Client: My target is a bacterial S-adenosyl-L-methionine hydroxide adenosyltransferase C-terminal domain-containing protein, possibly just one domain of it: MHWSSVREAHGAVAGTVLHVDRFGNLVTSIRAEAFESFGAVSVRLAGRALPFVGTYGDLTPGQAGALVGGSGRLEIAVREGSAAARLRARRGTPVVVSRSSPVRRVRRRP

My starting nanobody is: EVQLVESGGGLVQAGGSLRLSCVASGITLSTLLSAWYRQPPGNERDWVATIHGTDTYEADSVKGRFTVSRDNAKNTLYLQMNSLEPEDTATYYCWDFLEDIWGQGTLVTVSS

Modelled complex:
């Protein structure tokens, strides 16, 4: 049996980089549908934490981040750069999307 | 408790070999995706090798020298390291997709 990365087991979904596109972006095996129910997410590529953003414009120049690309999959990009080169990543590199725990703000006041 | 426990590290001379083991307890290692990482002293944790089903992938720096494998009956992930170089000195960690968890690490020191 081959497990899919679509499951919400333990609040996470995992996959690998499928290929590097012509812009140097990492296209992953993780489809947006696999984590759309998570709300806020945290993304790690090979253990490195990356911000999840709505568009490339949300990144500052040189910043790496994760987003849903035109392929409908999680992609990892560097604004004005190559994610593959910057992050030393390629086909087979593991990627994980987890539910983000909000910063705990337990403010109890009578 | 869910744990991954790495072992097999130690001091070895350049050109030598080691086999690292990662035994899982409290979970069954996934047959989908498991990996080895390493953290050289004073550096970031780097990806080393991935096993995905029957496919393996290795970082360029270890390709041809390191081999990842998994024995599902023993719930164990292995890393066979050959032709070791001083640059391979690091704490080696295993990782499993299902829990997105890490072991405590095992230190490999390669002397020249």
């Amino acid at each position: 049996m081959h497990w899919s990365s679509v499951r919400e087991a333990h609040g996470a979904v995992a996959g690998t980089v499928l290929h590097v596109d012509r812009f140097g972006n990492l296209v992953t095996s993780i489809r947006a549908e696999a984590f759309e129910s998570f709300g806020a997410v945290s993304v790690r590529l090979a253990g490195r934490a990356l911000p999840f953003v709505g568009t490339y414009g949300d990144l500052t120049p040189g910043q790496a981040g994760a987003l849903v690309g035109g392929s409908g999959r999680l992609e990892i990009a560097v604004r004005e750069g190559s994610a593959a080169a910057r992050l030393r990543a390629r086909r087979g590199t593991p990627v994980v999307v987890s539910r983000s725990s909000p910063v705990r703000r337990v403010r109890r006041r009578p | 408790e869910v744990q991954l426990v790495e072992s097999g590290g130690g001091l070895v001379q350049a050109g030598g070999s080691l086999r690292l083991s990662c035994v899982a307890s409290g979970i069954t290692l996934s047959t989908l995706l498991s990996a080895w990482y390493r953290q050289p002293p004073g550096n970031e944790r780097d990806w080393v090798a991935t096993i995905h089903g029957t496919d393996t992938y290795e970082a360029d720096s270890v390709k041809g020298r390191f081999t990842v494998s998994r024995d599902n009956a023993k719930n164990t992930l292995y890393l066979q390291m050959n032709s070791l170089e001083p640059e391979d000195t690091a704490t080696y960690y295993c990782w499993d997709f299902l829990e997105d968890i890490w072991g405590q690490g095992t230190l490999v020191t390669v002397s020249s």

Where does it sit?

Consultant: Against several target strands and their neighboring loops. With each chain numbered sequentially, binder L33, W47, W95 and F97 cover target V13 to T16, G92 to P94, and V96. Binder E44, D46 and D60 form salt bridges with target R48, R88 and R90, respectively. All structures and binding effects here are computed, not measured.

Client: The first design combines T31K and L32G in CDR1 with F97Y in CDR3. T31 and L32 have no steady target contact, while F97 rests on target V13 and A14. What happens?

Consultant: It is superior by the score and becomes the template. The pose shifts: Y97 touches target A14, and binder L33 trades target T16 for P94. K31 and G32 make no lasting contact. With the substitutions arriving together, none can take the credit yet.

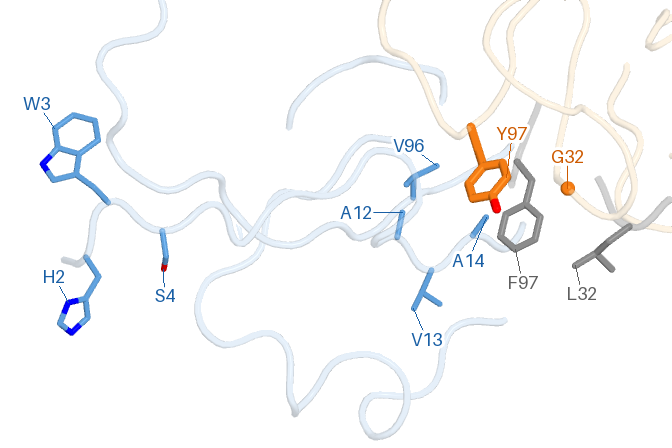
F97Y and L32G near target H2 to S4, A12 to A14 and V96, with old side chains gray, new ones orange and target residues blue. These views use one predicted model apiece and draw its polar contacts as dashes; some don't hold up in repeat predictions, and the text doesn't count them.

Client: What about Y97F alone, removing the hydroxyl from the ring that lies on target A14?

Consultant: That is predicted to destabilize the complex, so Y97 stays. The pose moves again, and F97 touches target E8, A12, V13 and A14. Its wider contacts do not explain the loss, but the comparison suggests that tyrosine contributes to the earlier gain.

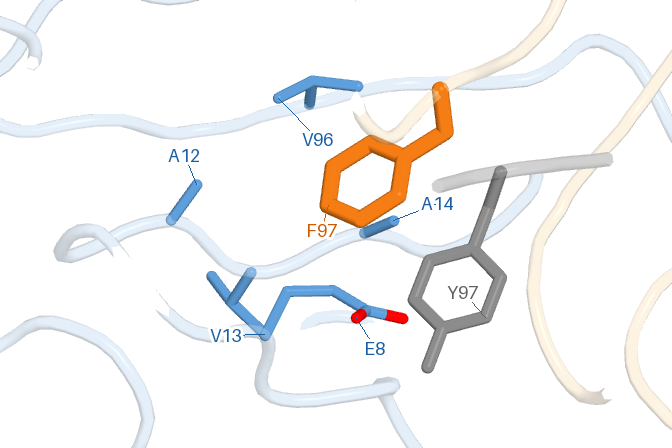
Y97F with target E8, A12, V13, A14 and V96.

Client: And Y97N, putting a small amide in place of the ring on target A14?

Consultant: It is far inferior by the score, and the binder cannot be placed with confidence. Asparagine probably offers too little surface to cover this nonpolar part of the strand.

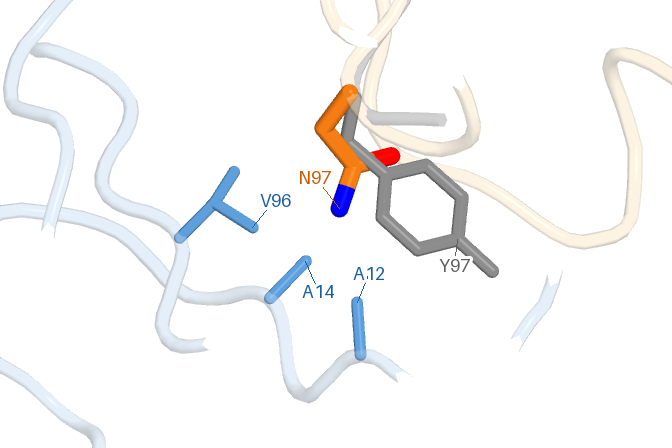
Y97N laid onto the template's pose, near target A12, A14 and V96.

Client: In the template, CDR3 residue D100 lies against target R44 and forms a salt bridge with it. How does D100Y fare?

Consultant: It is predicted to destabilize the complex greatly, leaving no reliable pose. Tyrosine cannot balance the arginine's positive charge, so losing the bridge is a likely cause.

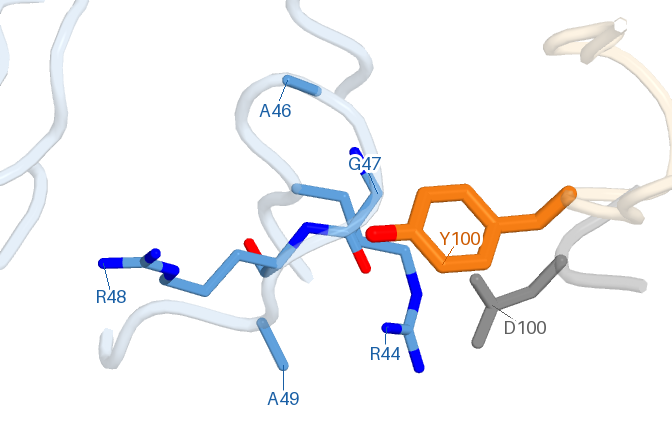
D100Y laid onto the template's pose, near target R44 and A46 to A49.

Client: Suppose we combine Y57N in CDR2 with Y97I and L98Q in CDR3. The original residues touch target G92, A14 and H10, respectively.

Consultant: By the score, that design is far inferior, and its placement is uncertain. Removing both aromatic rings and a leucine may strip away too much packing surface, though the blame cannot be divided.

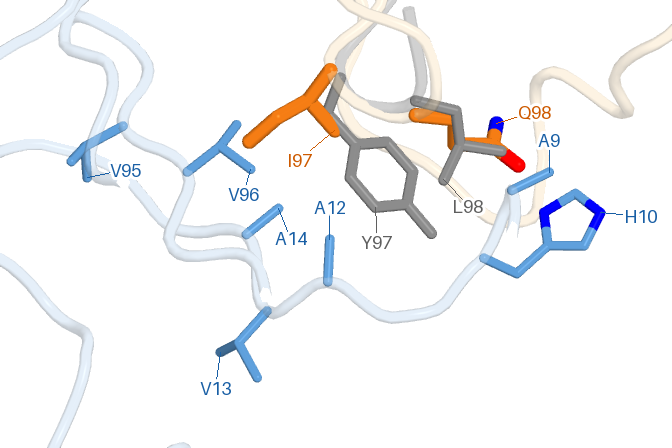
Y97I and L98Q laid onto the template's pose, near target A9, H10, A12 to A14, V95 and V96.

Client: What does D100Q do, swapping the aspartate paired with target R44 for an amide?

Consultant: It is predicted to destabilize the complex severely, with no dependable pose. Glutamine can form hydrogen bonds but is neutral, which suggests that polarity alone cannot replace the negative charge.

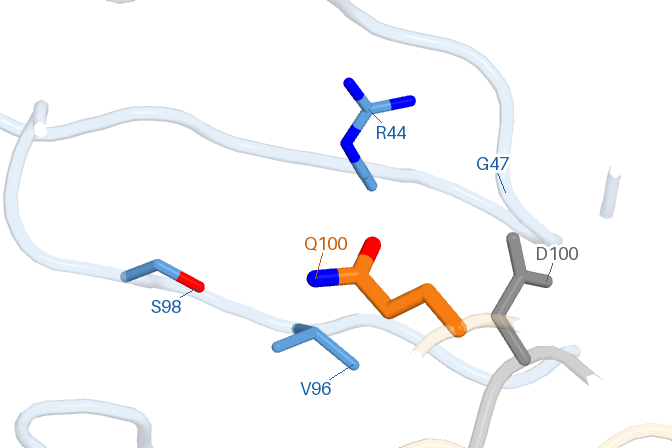
D100Q with target R44, G47, V96 and S98.

Client: Next come L33F, Y97R and L98D together. CDR1 residue L33 sits on target A14, G15 and P94, Y97 on A14, and L98 on H10.

Consultant: This design is far inferior by the score and has no well-defined pose. Phenylalanine might crowd the strand, or the new charges might be costly to bury, but no single cause can be picked out.

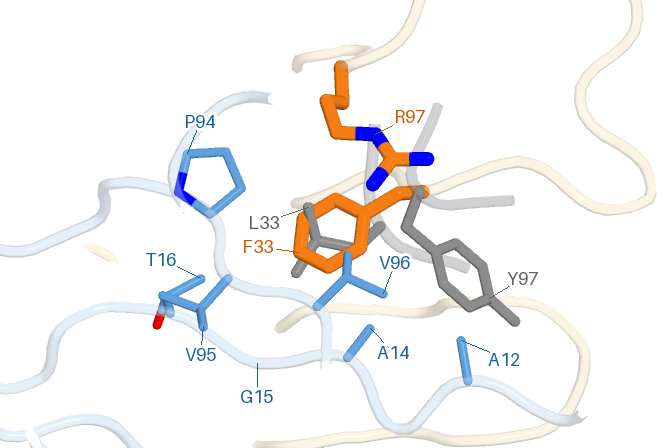
L33F and Y97R with target A12, A14 to T16 and P94 to V96.

Client: How about L33R, Y97F and D100S? That alters the leucine on target A14, G15 and P94, the ring on A14, and the partner of R44.

Consultant: Together they are predicted to destabilize the complex heavily, and the binder's position is unresolved. Y97F is already unfavorable alone, serine gives up the negative charge, and arginine brings a charge to a nonpolar patch. Any of these could contribute.

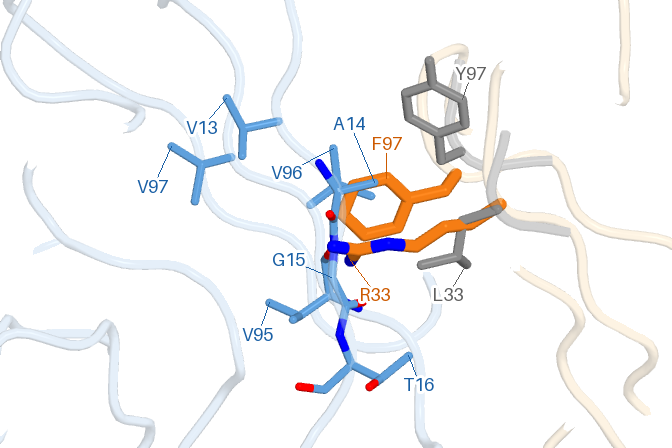
L33R and Y97F laid onto the template's pose, near target V13 to T16 and V95 to V97.

Client: And L33Q, L98H and D100P? The leucines touch the target's A14, G15, P94 patch and H10, and the aspartate pairs with R44.

Consultant: The combination is far inferior by the score, again without a trustworthy pose. Losing the salt bridge could suffice, though both leucines also become more polar and proline may distort CDR3. The template is still the first design.

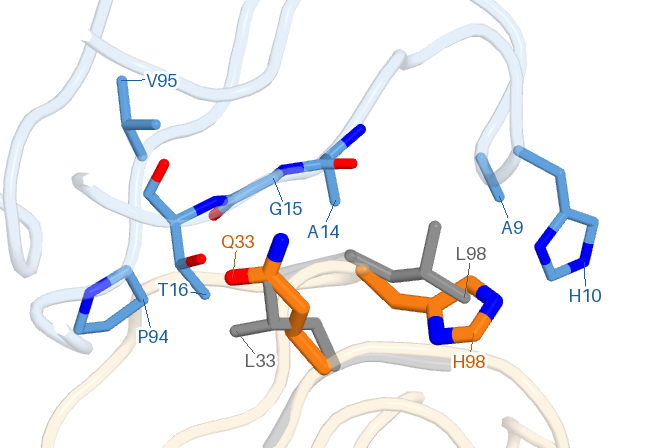
L33Q and L98H laid onto the template's pose, near target A9, H10, A14 to T16, P94 and V95.

Client: What does Y97W give, with a larger ring replacing the tyrosine on target A14?

Consultant: It is predicted to stabilize the complex and is carried forward. W97 spreads across target A12, V13 and A14. Elsewhere, binder L33 regains target T16, and binder D46 and W102 settle against target R88 and A46, respectively. The small alanines probably leave room for a broad ring. Like tyrosine, tryptophan also has a polar group that phenylalanine lacks, though no hydrogen bond is evident.

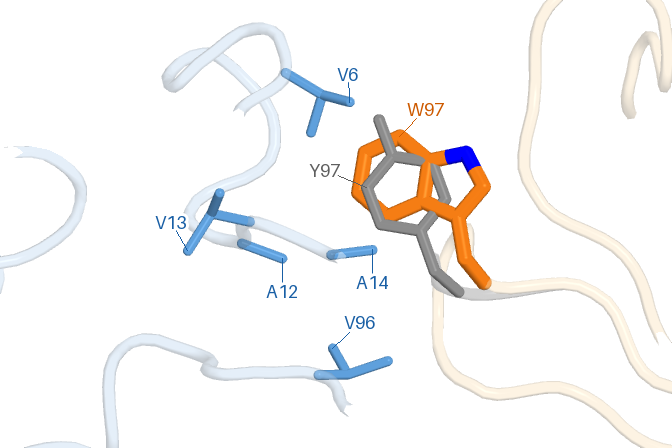
Y97W with target V6, A12 to A14 and V96.

Client: In CDR2, H52 leans on target W3. What is the effect of H52V?

Consultant: The design is superior by the score, so V52 joins the template. It contacts target S5 and R7 instead, while binder L33 lets go of target T16. A compact, nonpolar side chain may fit better beside that serine and the arginine's hydrocarbon stem.

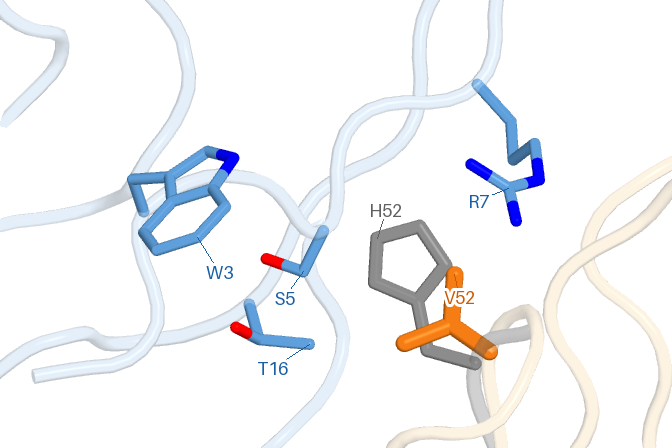
H52V with target W3, S5, R7 and T16.

Client: In this template, L98 only grazes target A9. How does L98E turn out?

Consultant: It is predicted to destabilize the complex substantially. E98 just brushes target H10, and binder W97 loses target V13. Such light contacts at 98 hardly explain so large an effect. Perhaps leucine helps hold CDR3 in shape, or an acid is unwelcome here.

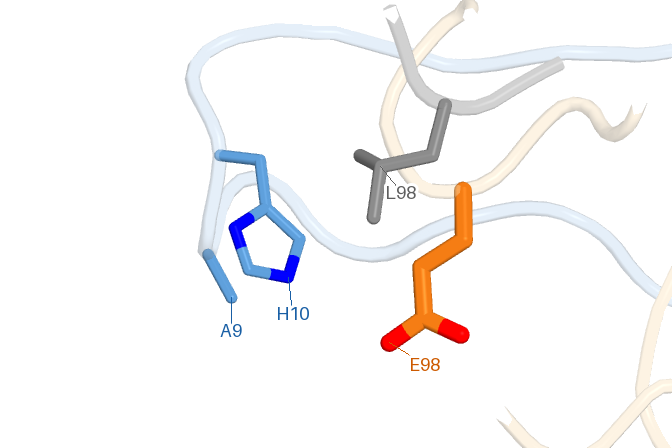
L98E with target A9 and H10.

Client: Consider V52I, D55S and W97F together. V52 touches target S5 and R7, D55 in CDR2 skims target S4, and W97 now covers target R7 to A9 and A12 to A14.

Consultant: That is inferior by the score, and the template stands. I52 keeps valine's partners, S55 has no steady contact, and F97 keeps tryptophan's partners while adding target V96. Binder E99 also gains a hydrogen bond to target H10. These contacts do not account for the decline, although it agrees with phenylalanine's earlier showing at 97.

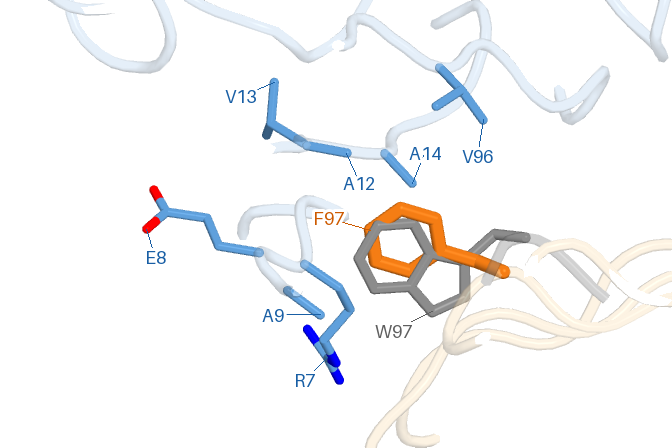
W97F with target R7 to A9, A12 to A14 and V96.

Client: A35, in CDR1, makes only marginal contact with target P94. What about A35V?

Consultant: It is predicted to destabilize the complex sharply. V35 does press on target P94, but binder W95 loses target P94 and V96, and the bridge from binder D100 to target R44 breaks. Binder K63 also approaches the like-charged target R90. The added bulk seems to wedge the surfaces apart.

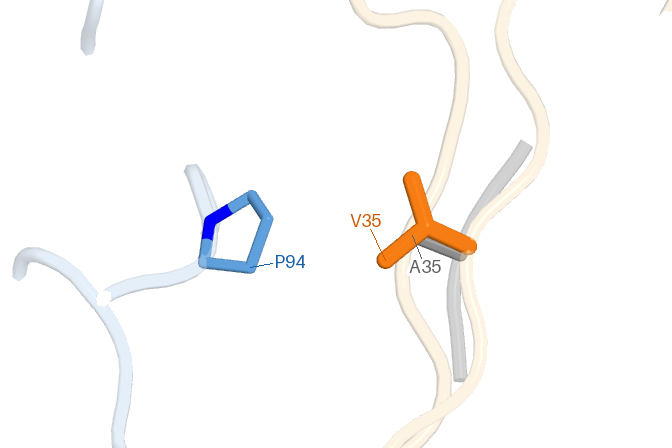
A35V with target P94.

Client: And D100W, replacing the aspartate that bridges to target R44 with tryptophan?

Consultant: By the score it is far inferior. W100 lies against target R44 and V96 but forms no salt bridge. Tyrosine, glutamine and tryptophan all fall well short here, pointing to a need for aspartate's charge, and perhaps its small size.

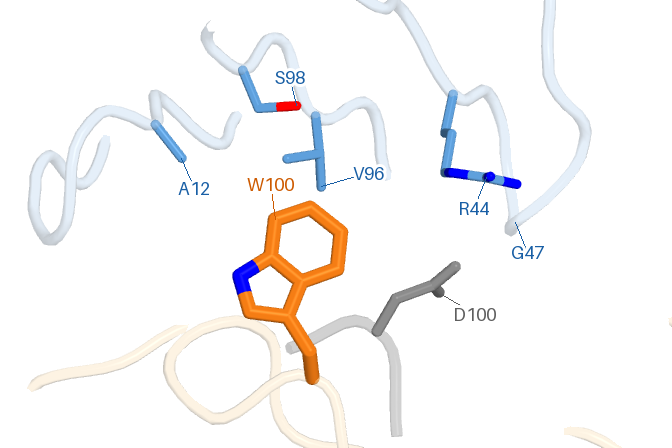
D100W with target A12, R44, G47, V96 and S98.

Client: What of D55S alone, at the residue that skims target S4?

Consultant: It is about level by the score, and the template keeps D55. S55 has no steady target contact, so this position appears peripheral. The earlier loss with V52I, D55S and W97F therefore probably comes from position 52, position 97 or both.

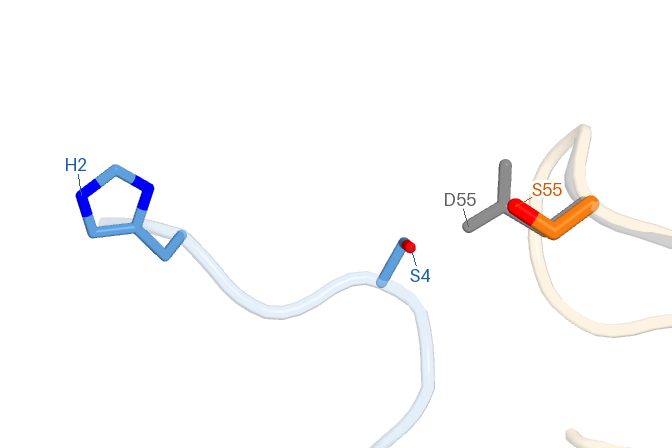
D55S with target H2 and S4.

Client: Which design comes out best overall?

Consultant: The one carrying T31K, L32G, H52V and F97W relative to the start. It is far superior to the starting nanobody by the score, and its interface is predicted with confidence.

Its sequence is: EVQLVESGGGLVQAGGSLRLSCVASGITLSKGLSAWYRQPPGNERDWVATIVGTDTYEADSVKGRFTVSRDNAKNTLYLQMNSLEPEDTATYYCWDWLEDIWGQGTLVTVSS

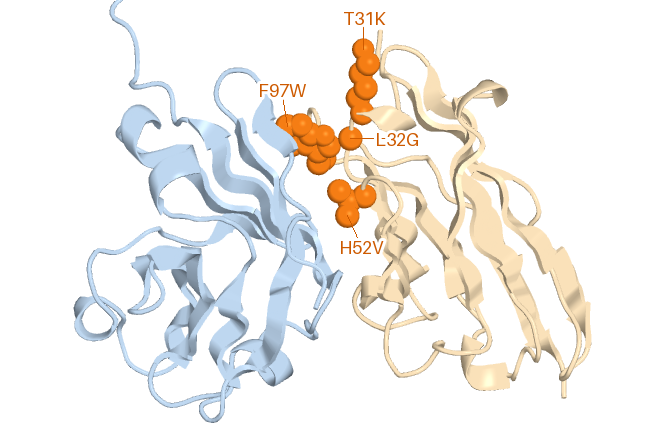
The whole final complex, with the target pale blue, the binder pale orange and side chains that differ from the start as orange spheres.

Client: So what does this target want from a binder?

Consultant: The predictions favor a broad aromatic ring at binder position 97, lying over target R7 to A9 and A12 to A14. Tryptophan does best, followed by tyrosine and then phenylalanine. They also favor aspartate at 100 for target R44, valine over histidine at 52 beside target S5 and R7, a small alanine at 35, and leucine over glutamate at 98.

Around these, binder L33, W47, Y57 and W95 cover target A14, G15, R90 to P94 and V96, and binder T50 hydrogen-bonds to the backbone of target G92. Binder Y37 and W102 rest on target A46, while binder E44, D46 and D60 pair with target R48, R88 and R90. None of these is varied alone, so their roles are inferred from the modelled contacts.

The predictions disfavor a neutral residue at 100, a small polar one at 97, an acid at 98 and extra bulk at 35. A new contact is not enough in itself, especially when it costs the neighboring packing or a salt bridge.